The target is phosphoribosylglycinamide formyltransferase from Campylobacterales.

Target sequence: MVVKKLAVLFSGSGSNLEAILQKLHGKVFGETKIEVVLTLSNKADAGGIAKAAKFGLQSVILNHKDFASREEFDAALVREIEKSGAELTVLAGFMRILTPVFTSRVRAINLHPSLLPLFKGAHA

Starting minibinder: DPITYSMTREVDENGNVTVTLKGENGDILTLDDMTEAQAERFAERVRRRGGRMTADELEDILEEVMAQ

Predicted structure:
Amino acid sequence: MVVKKLAVLFSGSGSNLEAILQKLHGKVFGETKIEVVLTLSNKADAGGIAKAAKFGLQSVILNHKDFASREEFDAALVREIEKSGAELTVLAGFMRILTPVFTSRVRAINLHPSLLPLFKGAHA
Amino acid sequence: DPITYSMTREVDENGNVTVTLKGENGDILTLDDMTEAQAERFAERVRRRGGRMTADELEDILEEVMAQ
């Protein structure tokens, strides 16, 4: 059994976050278990926080406005992702343009049409 | 400094909307958590500016649109 650890970043209602949690989190596909180990929002009022809580996940909140620069905010994102042990990060409605501080250190994917079968009605 | 963003919008068979913004500097933002109404309002805001804004302005517009 191999565990694939995911982080999910979101800024809003979390509909796609919810789909990931419903379809993948805690599920076994062949020899692989998918585990979401981090949910994180840059908005304290994001609806996705309550959705993650229904799955037993307390979201990390990092308000980008509390940081002096994009680079400092992105460094904080990287620290949280590394601390979580996530091996892949899913950007699910995350409304921040990310700098090389993040993109050079984190393997991340956007949720887009080519990935929909993985998250909306397809097996992992 | 402001840069020019181009915007594309895709709607799948189930009505799910994906909006992609690409800046002339190569920055990309993909948004998959929008209703069609939010995407249309965002497109109008971007069009009114001729697609020209800073990353901060773009993100502020997004925040306003998504709060509606």

Every structure and binding outcome here is a computed prediction, not a measurement.

## Round 1: D33->Y

From what the model says, D33->Y likely diminishes binding. The binder's loop residue D33 only grazes target G12, S13, N16 and G93. With tyrosine there, the binder cannot be placed reliably, so there are no new contacts to read. I suspect the ring is too large for a spot so near the target's backbone.

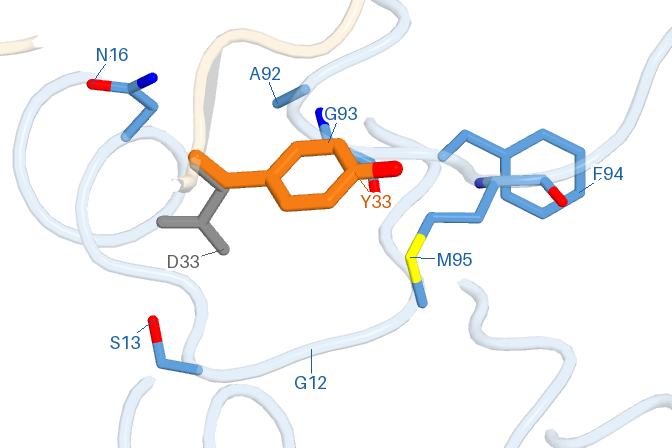
D33->Y laid onto the parent's pose, with the old side chain gray, the new one orange, and target residues including G12, S13, N16 and G93 blue. Here and below, any dashes link polar atoms that lie close in one sampled model; the discussion ignores those that don't recur across predictions.

## Round 2: M66->Q

Carrying M66->Q, the binder is predicted to be weaker than the parent. M66, on the binder's second helix, rests against target M95, and the glutamine variant has no dependable binding position. Glutamine has similar reach, but its polar amide is presumably a poor partner for a greasy methionine.

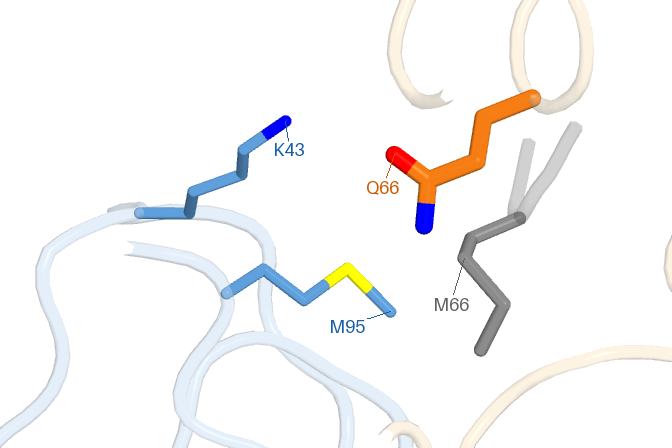
M66->Q beside target K43 and M95.

## Round 3: D33->Q

The way I see it, D33->Q is a predicted loss for binding. Glutamine settles against target G93, which the aspartate only brushed, so the contacts alone don't explain the result. Both replacements tried here add bulk and remove a charge, which suggests this loop prefers a short acid.

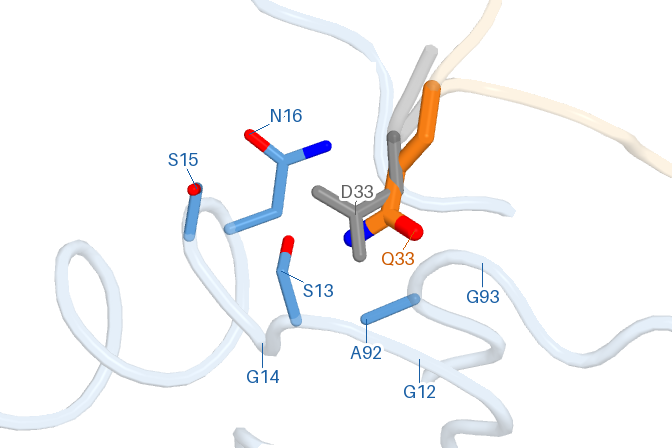
D33->Q near target G12, S13, N16 and G93.

## Round 4: E10->D

Going by the model, E10->D likely has no effect on binding. E10, on the binder's first strand, has no consistent partner on the target. The shorter aspartate keeps the charge and meets target P113, but that contact seems to be worth little, and E10 stays.

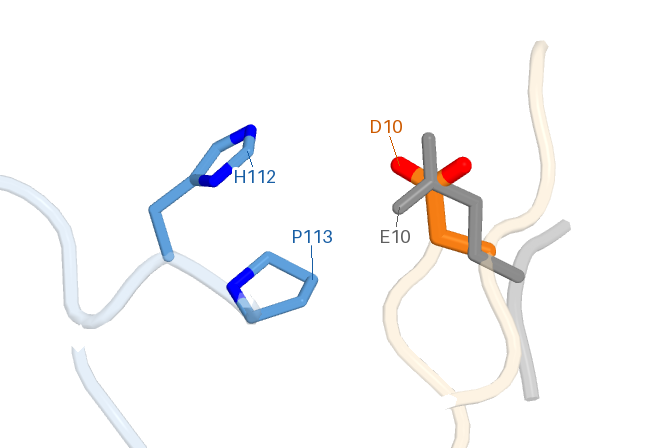
E10->D with target H112 and P113.

## Round 5: T30->V

With T30->V, the binder is predicted to be stronger than the parent, and the change is kept. On the binder's third strand, threonine lies against target N110; valine holds that contact and adds target L91. Swapping a hydroxyl for a methyl preserves the branched shape that suits a strand, and probably offers the leucine a better hydrophobic surface.

Nearby, binder D32 gains a hydrogen bond to target N110 and loses its backbone bond to target N16, against which binder D33 now rests.

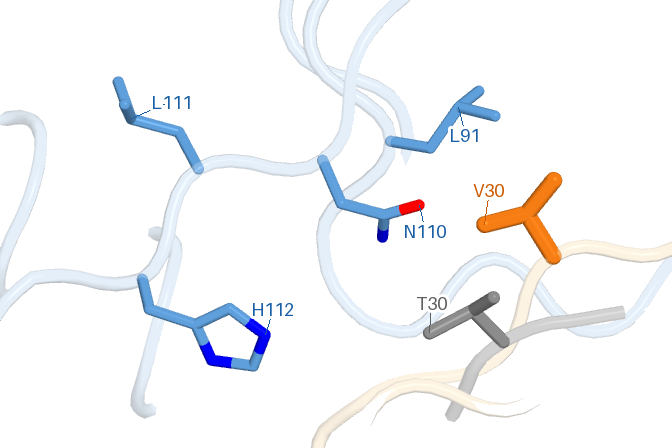
T30->V among target L91, N110, L111 and H112.

## Round 6: N25->D

The model suggests that N25->D weakens binding. The binder's loop asparagine skims target P100, whereas aspartate lies against target T103 and S104. Binder I28 picks up target I97, but binder D27 leaves target I97 and T99, and binder D32 loses its hydrogen bond to target N110. Those losses may outweigh the new contacts.

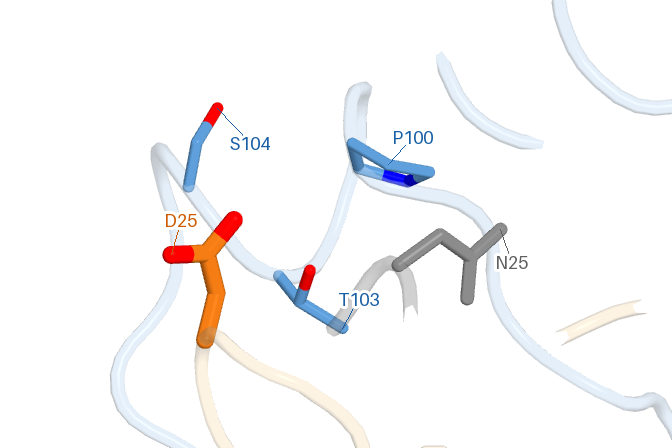
N25->D near target P100, T103 and S104, with the parent laid onto the new pose.

## Round 7: D12->F

Carrying D12->F, the design is expected to bind much like the parent. D12, on the binder's first strand, hardly reaches target H112 and L115. Phenylalanine leans on both, while binder D33 loses contact with target N16. A ring is a reasonable match for histidine and leucine, but it brings no net benefit and is not kept.

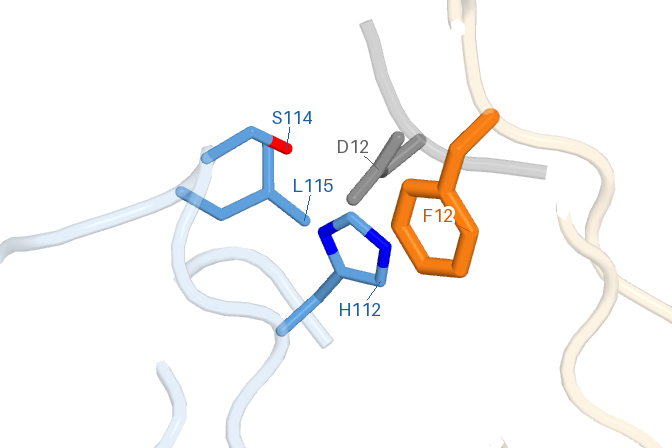
D12->F near target H112, S114 and L115, with the parent laid onto the new pose.

## Round 8: L29->I

As I read the prediction, L29->I is a non-event for binding. This third-strand residue trades target I97 for target M95, and the whole binder shifts. Binder E63 gains a salt bridge to target K65, but binder D27 leaves target T99, and the hydrogen bonds from binder I28 and D32 to the backbone of target L98 and G93 disappear. The exchanges apparently cancel, and leucine stays.

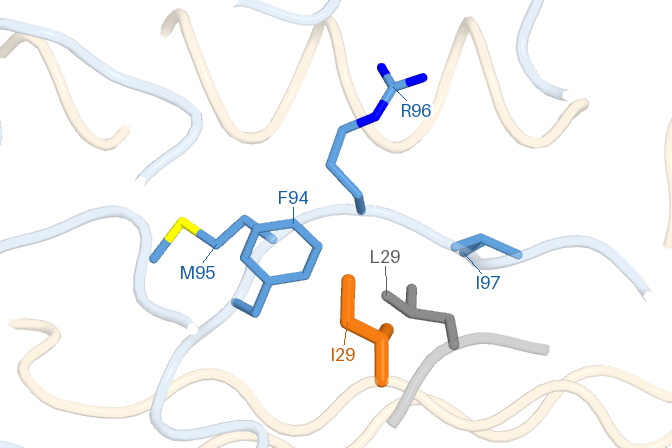
L29->I alongside target F94, M95, R96 and I97.

## Round 9: D32->L

From what the model says, D32->L likely diminishes binding severely. The binder's loop aspartate sits against target A92 and hydrogen-bonds to target N16, N110 and the backbone of G93. With leucine, no trustworthy complex emerges. Its side chain can make none of those bonds, and would probably leave the target's polar groups facing hydrocarbon.

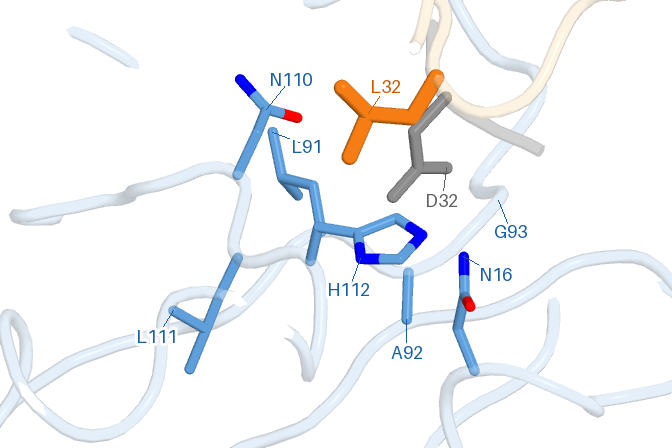
D32->L amid target N16, A92, G93 and N110.

## Round 10: D27->Y

With D27->Y, the design is predicted to bind more tightly than the parent, and replaces it. Aspartate on the binder's third strand contacts target I97 and T99. Tyrosine keeps both, extends to target R70 and P100, and hydrogen-bonds to target E71. The site seems to suit both parts of the side chain, with nonpolar surface for the ring and a carboxylate for the hydroxyl.

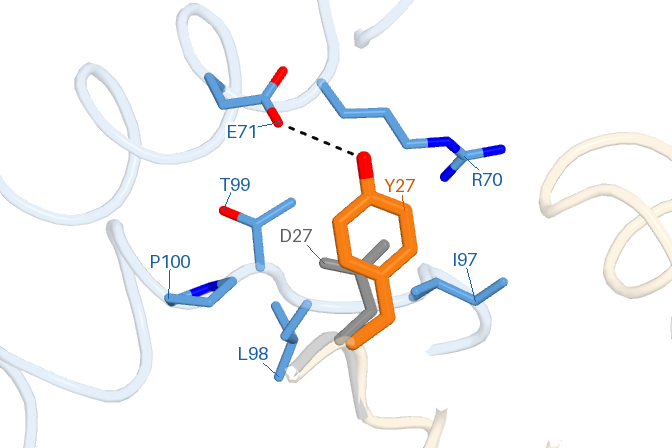
D27->Y with target R70, E71, I97, T99 and P100.

## Round 11: A55->R

To my eye, A55->R is a loss for predicted binding. A55, on the binder's second helix, tucks against target R70 and hydrogen-bonds to it through the backbone. Arginine touches target R70 and I97, but brings two positive charges together. The binder shifts: its Y27 gives up target R70, E71 and T99 for L98, and its T18 meets target P113. Repulsion and added bulk are the likely causes.

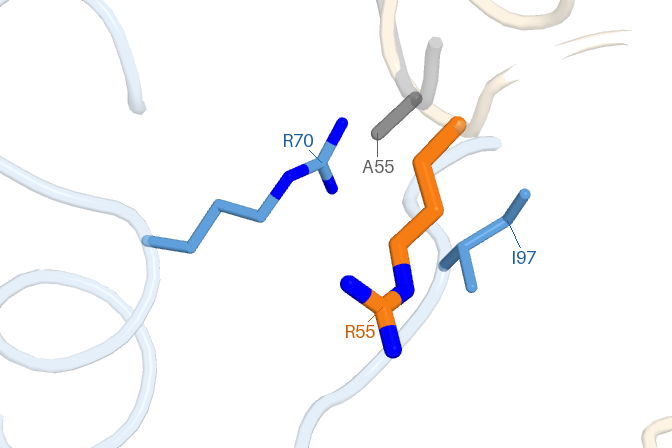
A55->R next to target R70 and I97.

## Round 12: Y5->W

According to the model, Y5->W likely enhances binding, and it is carried forward. Tyrosine on the binder's first strand only grazes target I97, while tryptophan packs against it. The larger ring plausibly covers more of that hydrophobic side chain. Elsewhere, binder N14 gains a hydrogen bond to target S114, and binder M66 comes off target M95.

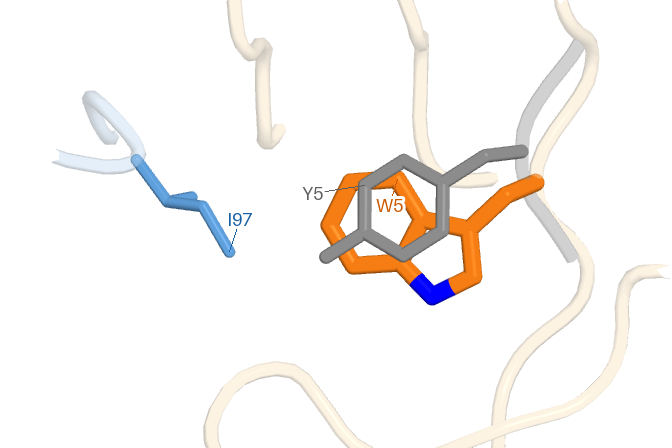
Y5->W beside target I97.

## Round 13: Y27->D

Carrying Y27->D, the binder is expected to be weaker than the parent. Aspartate retains target I97 and T99 but forfeits the packing with R70 and P100 and the hydrogen bond to E71. A new contact between binder L31 and target M95 does not make up the difference. This reversal supports the idea that tyrosine's reach matters.

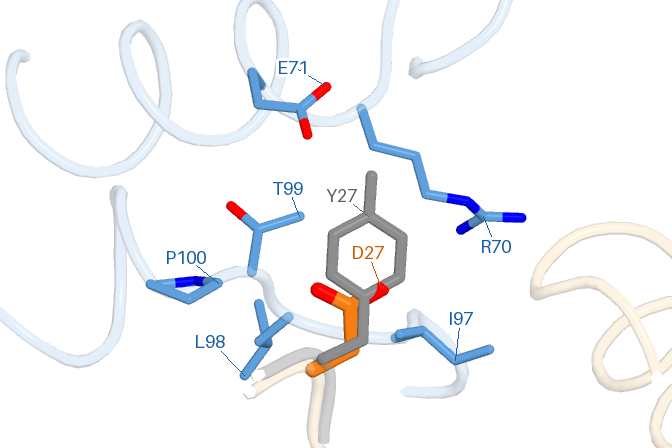
Y27->D with target R70, E71, I97, T99 and P100.

## Round 14: N14->Q

The way I see it, N14->Q makes no difference to predicted binding. The longer amide in this binder loop loses the hydrogen bond to target S114 and only brushes S114 and L115, while binder M66 regains target M95. Either the bond is worth little or the recovered packing offsets it. The parent keeps N14.

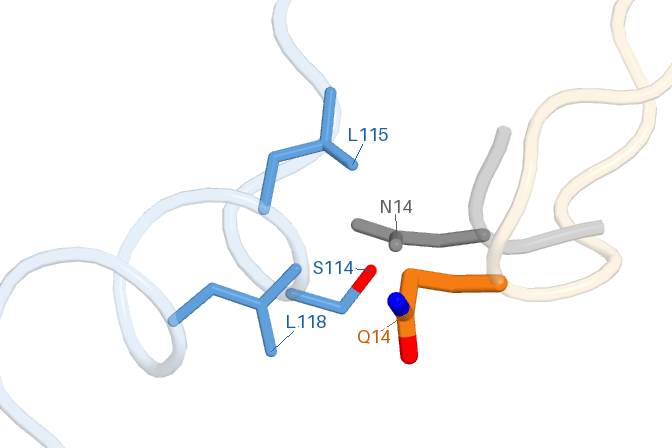
N14->Q near target S114, L115 and L118.

## Round 15: D12->N

The model indicates that D12->N likely leaves binding unchanged. Asparagine lies against target H112 and hydrogen-bonds to it, where aspartate made only glancing contact. However, binder N14 and N16 lose their bonds to target S114, and binder N16 leaves target H112. It looks like an even trade, and the change is not kept.

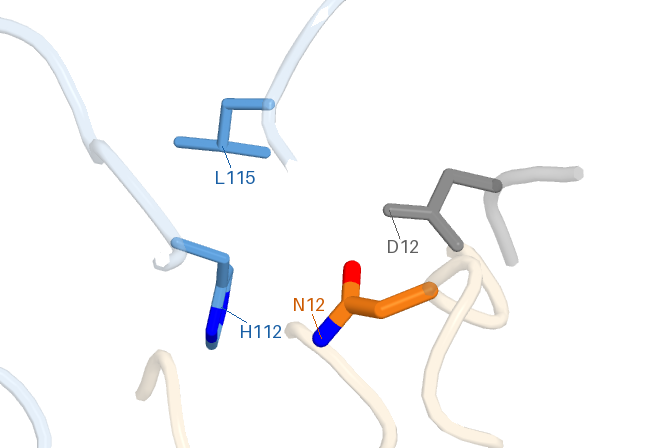
D12->N beside target H112 and L115.

## Round 16: D32->A

With D32->A, the design is predicted to bind less well than the parent. Alanine still touches target N110 but loses the hydrogen bond to the backbone of target G93, and binder T18 loses its bond to target N110. Binder D33 steps in to bond with target N16 and G93, and binder E63 pairs with target K43, yet this falls short. Together with the leucine result, that points to a need for the polar group at binder position 32.

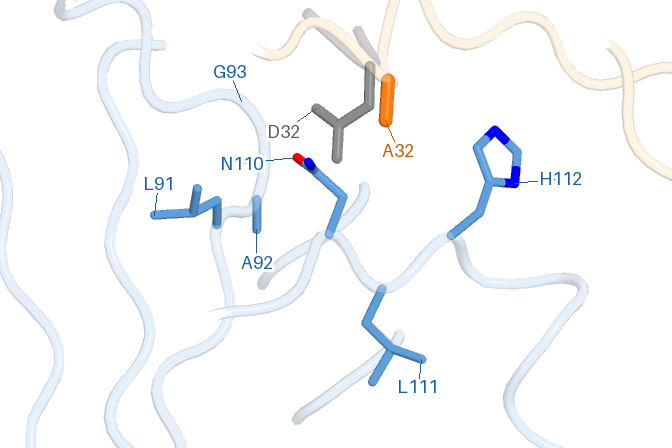
D32->A amid target L91, A92, G93 and N110.

## Round 17: D12->L

I read D12->L as neutral for predicted binding, and the parent stands. Leucine rests on target H112, which aspartate scarcely reached, and binder D33 also packs and hydrogen-bonds there. In exchange, binder N16 leaves target H112, and binder N14 and N16 lose their bonds to target S114. Aromatic, amide and aliphatic replacements all fare alike, so this position appears tolerant.

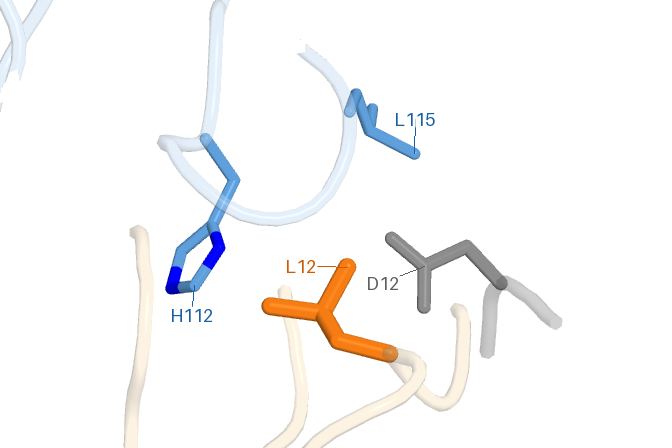
D12->L beside target H112 and L115.

## What the predictions favor

The best design carries T30->V, D27->Y and Y5->W. It is predicted to bind far better than the start, with a confidently modelled interface.

Final sequence: DPITWSMTREVDENGNVTVTLKGENGYILVLDDMTEAQAERFAERVRRRGGRMTADELEDILEEVMAQ

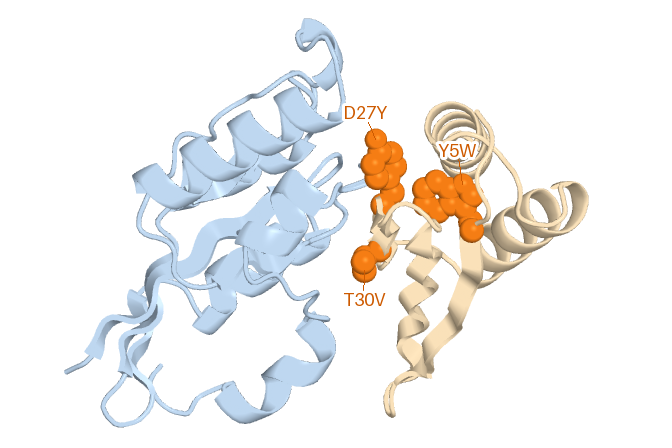
The final complex, with the target pale blue, the binder pale orange, and the changed side chains W5, Y27 and V30 as orange spheres.

The predictions favor hydrophobic cover around target I97, supplied by binder W5, Y27, L29 and L58. Large aromatics do well at binder positions 5 and 27, where the tyrosine also reaches target E71. Along the third strand, binder I28 pairs backbone to backbone with target L98, and a small branched hydrophobe at binder position 30 suits target L91. Binder L62 covers target M95. Methionine is preferred to glutamine at binder position 66, although its contact with that same residue comes and goes.

Around this core, the models favor a short acid at binder position 32, bonded to the backbone of target G93, and another at 33. On the second helix, binder D56 forms a salt bridge with target R70, and binder E59 with both R70 and R96, though neither acid was varied. Small, uncharged binder A55 fits beside them.

The changes to avoid, by these predictions, are nonpolar side chains at binder position 32, larger neutral ones at 33, aspartate at 25 or 27, and arginine at 55 next to target R70. The changes tried at binder positions 10, 12 and 14, facing target H112 to L115, leave predicted binding about the same even when they add contacts.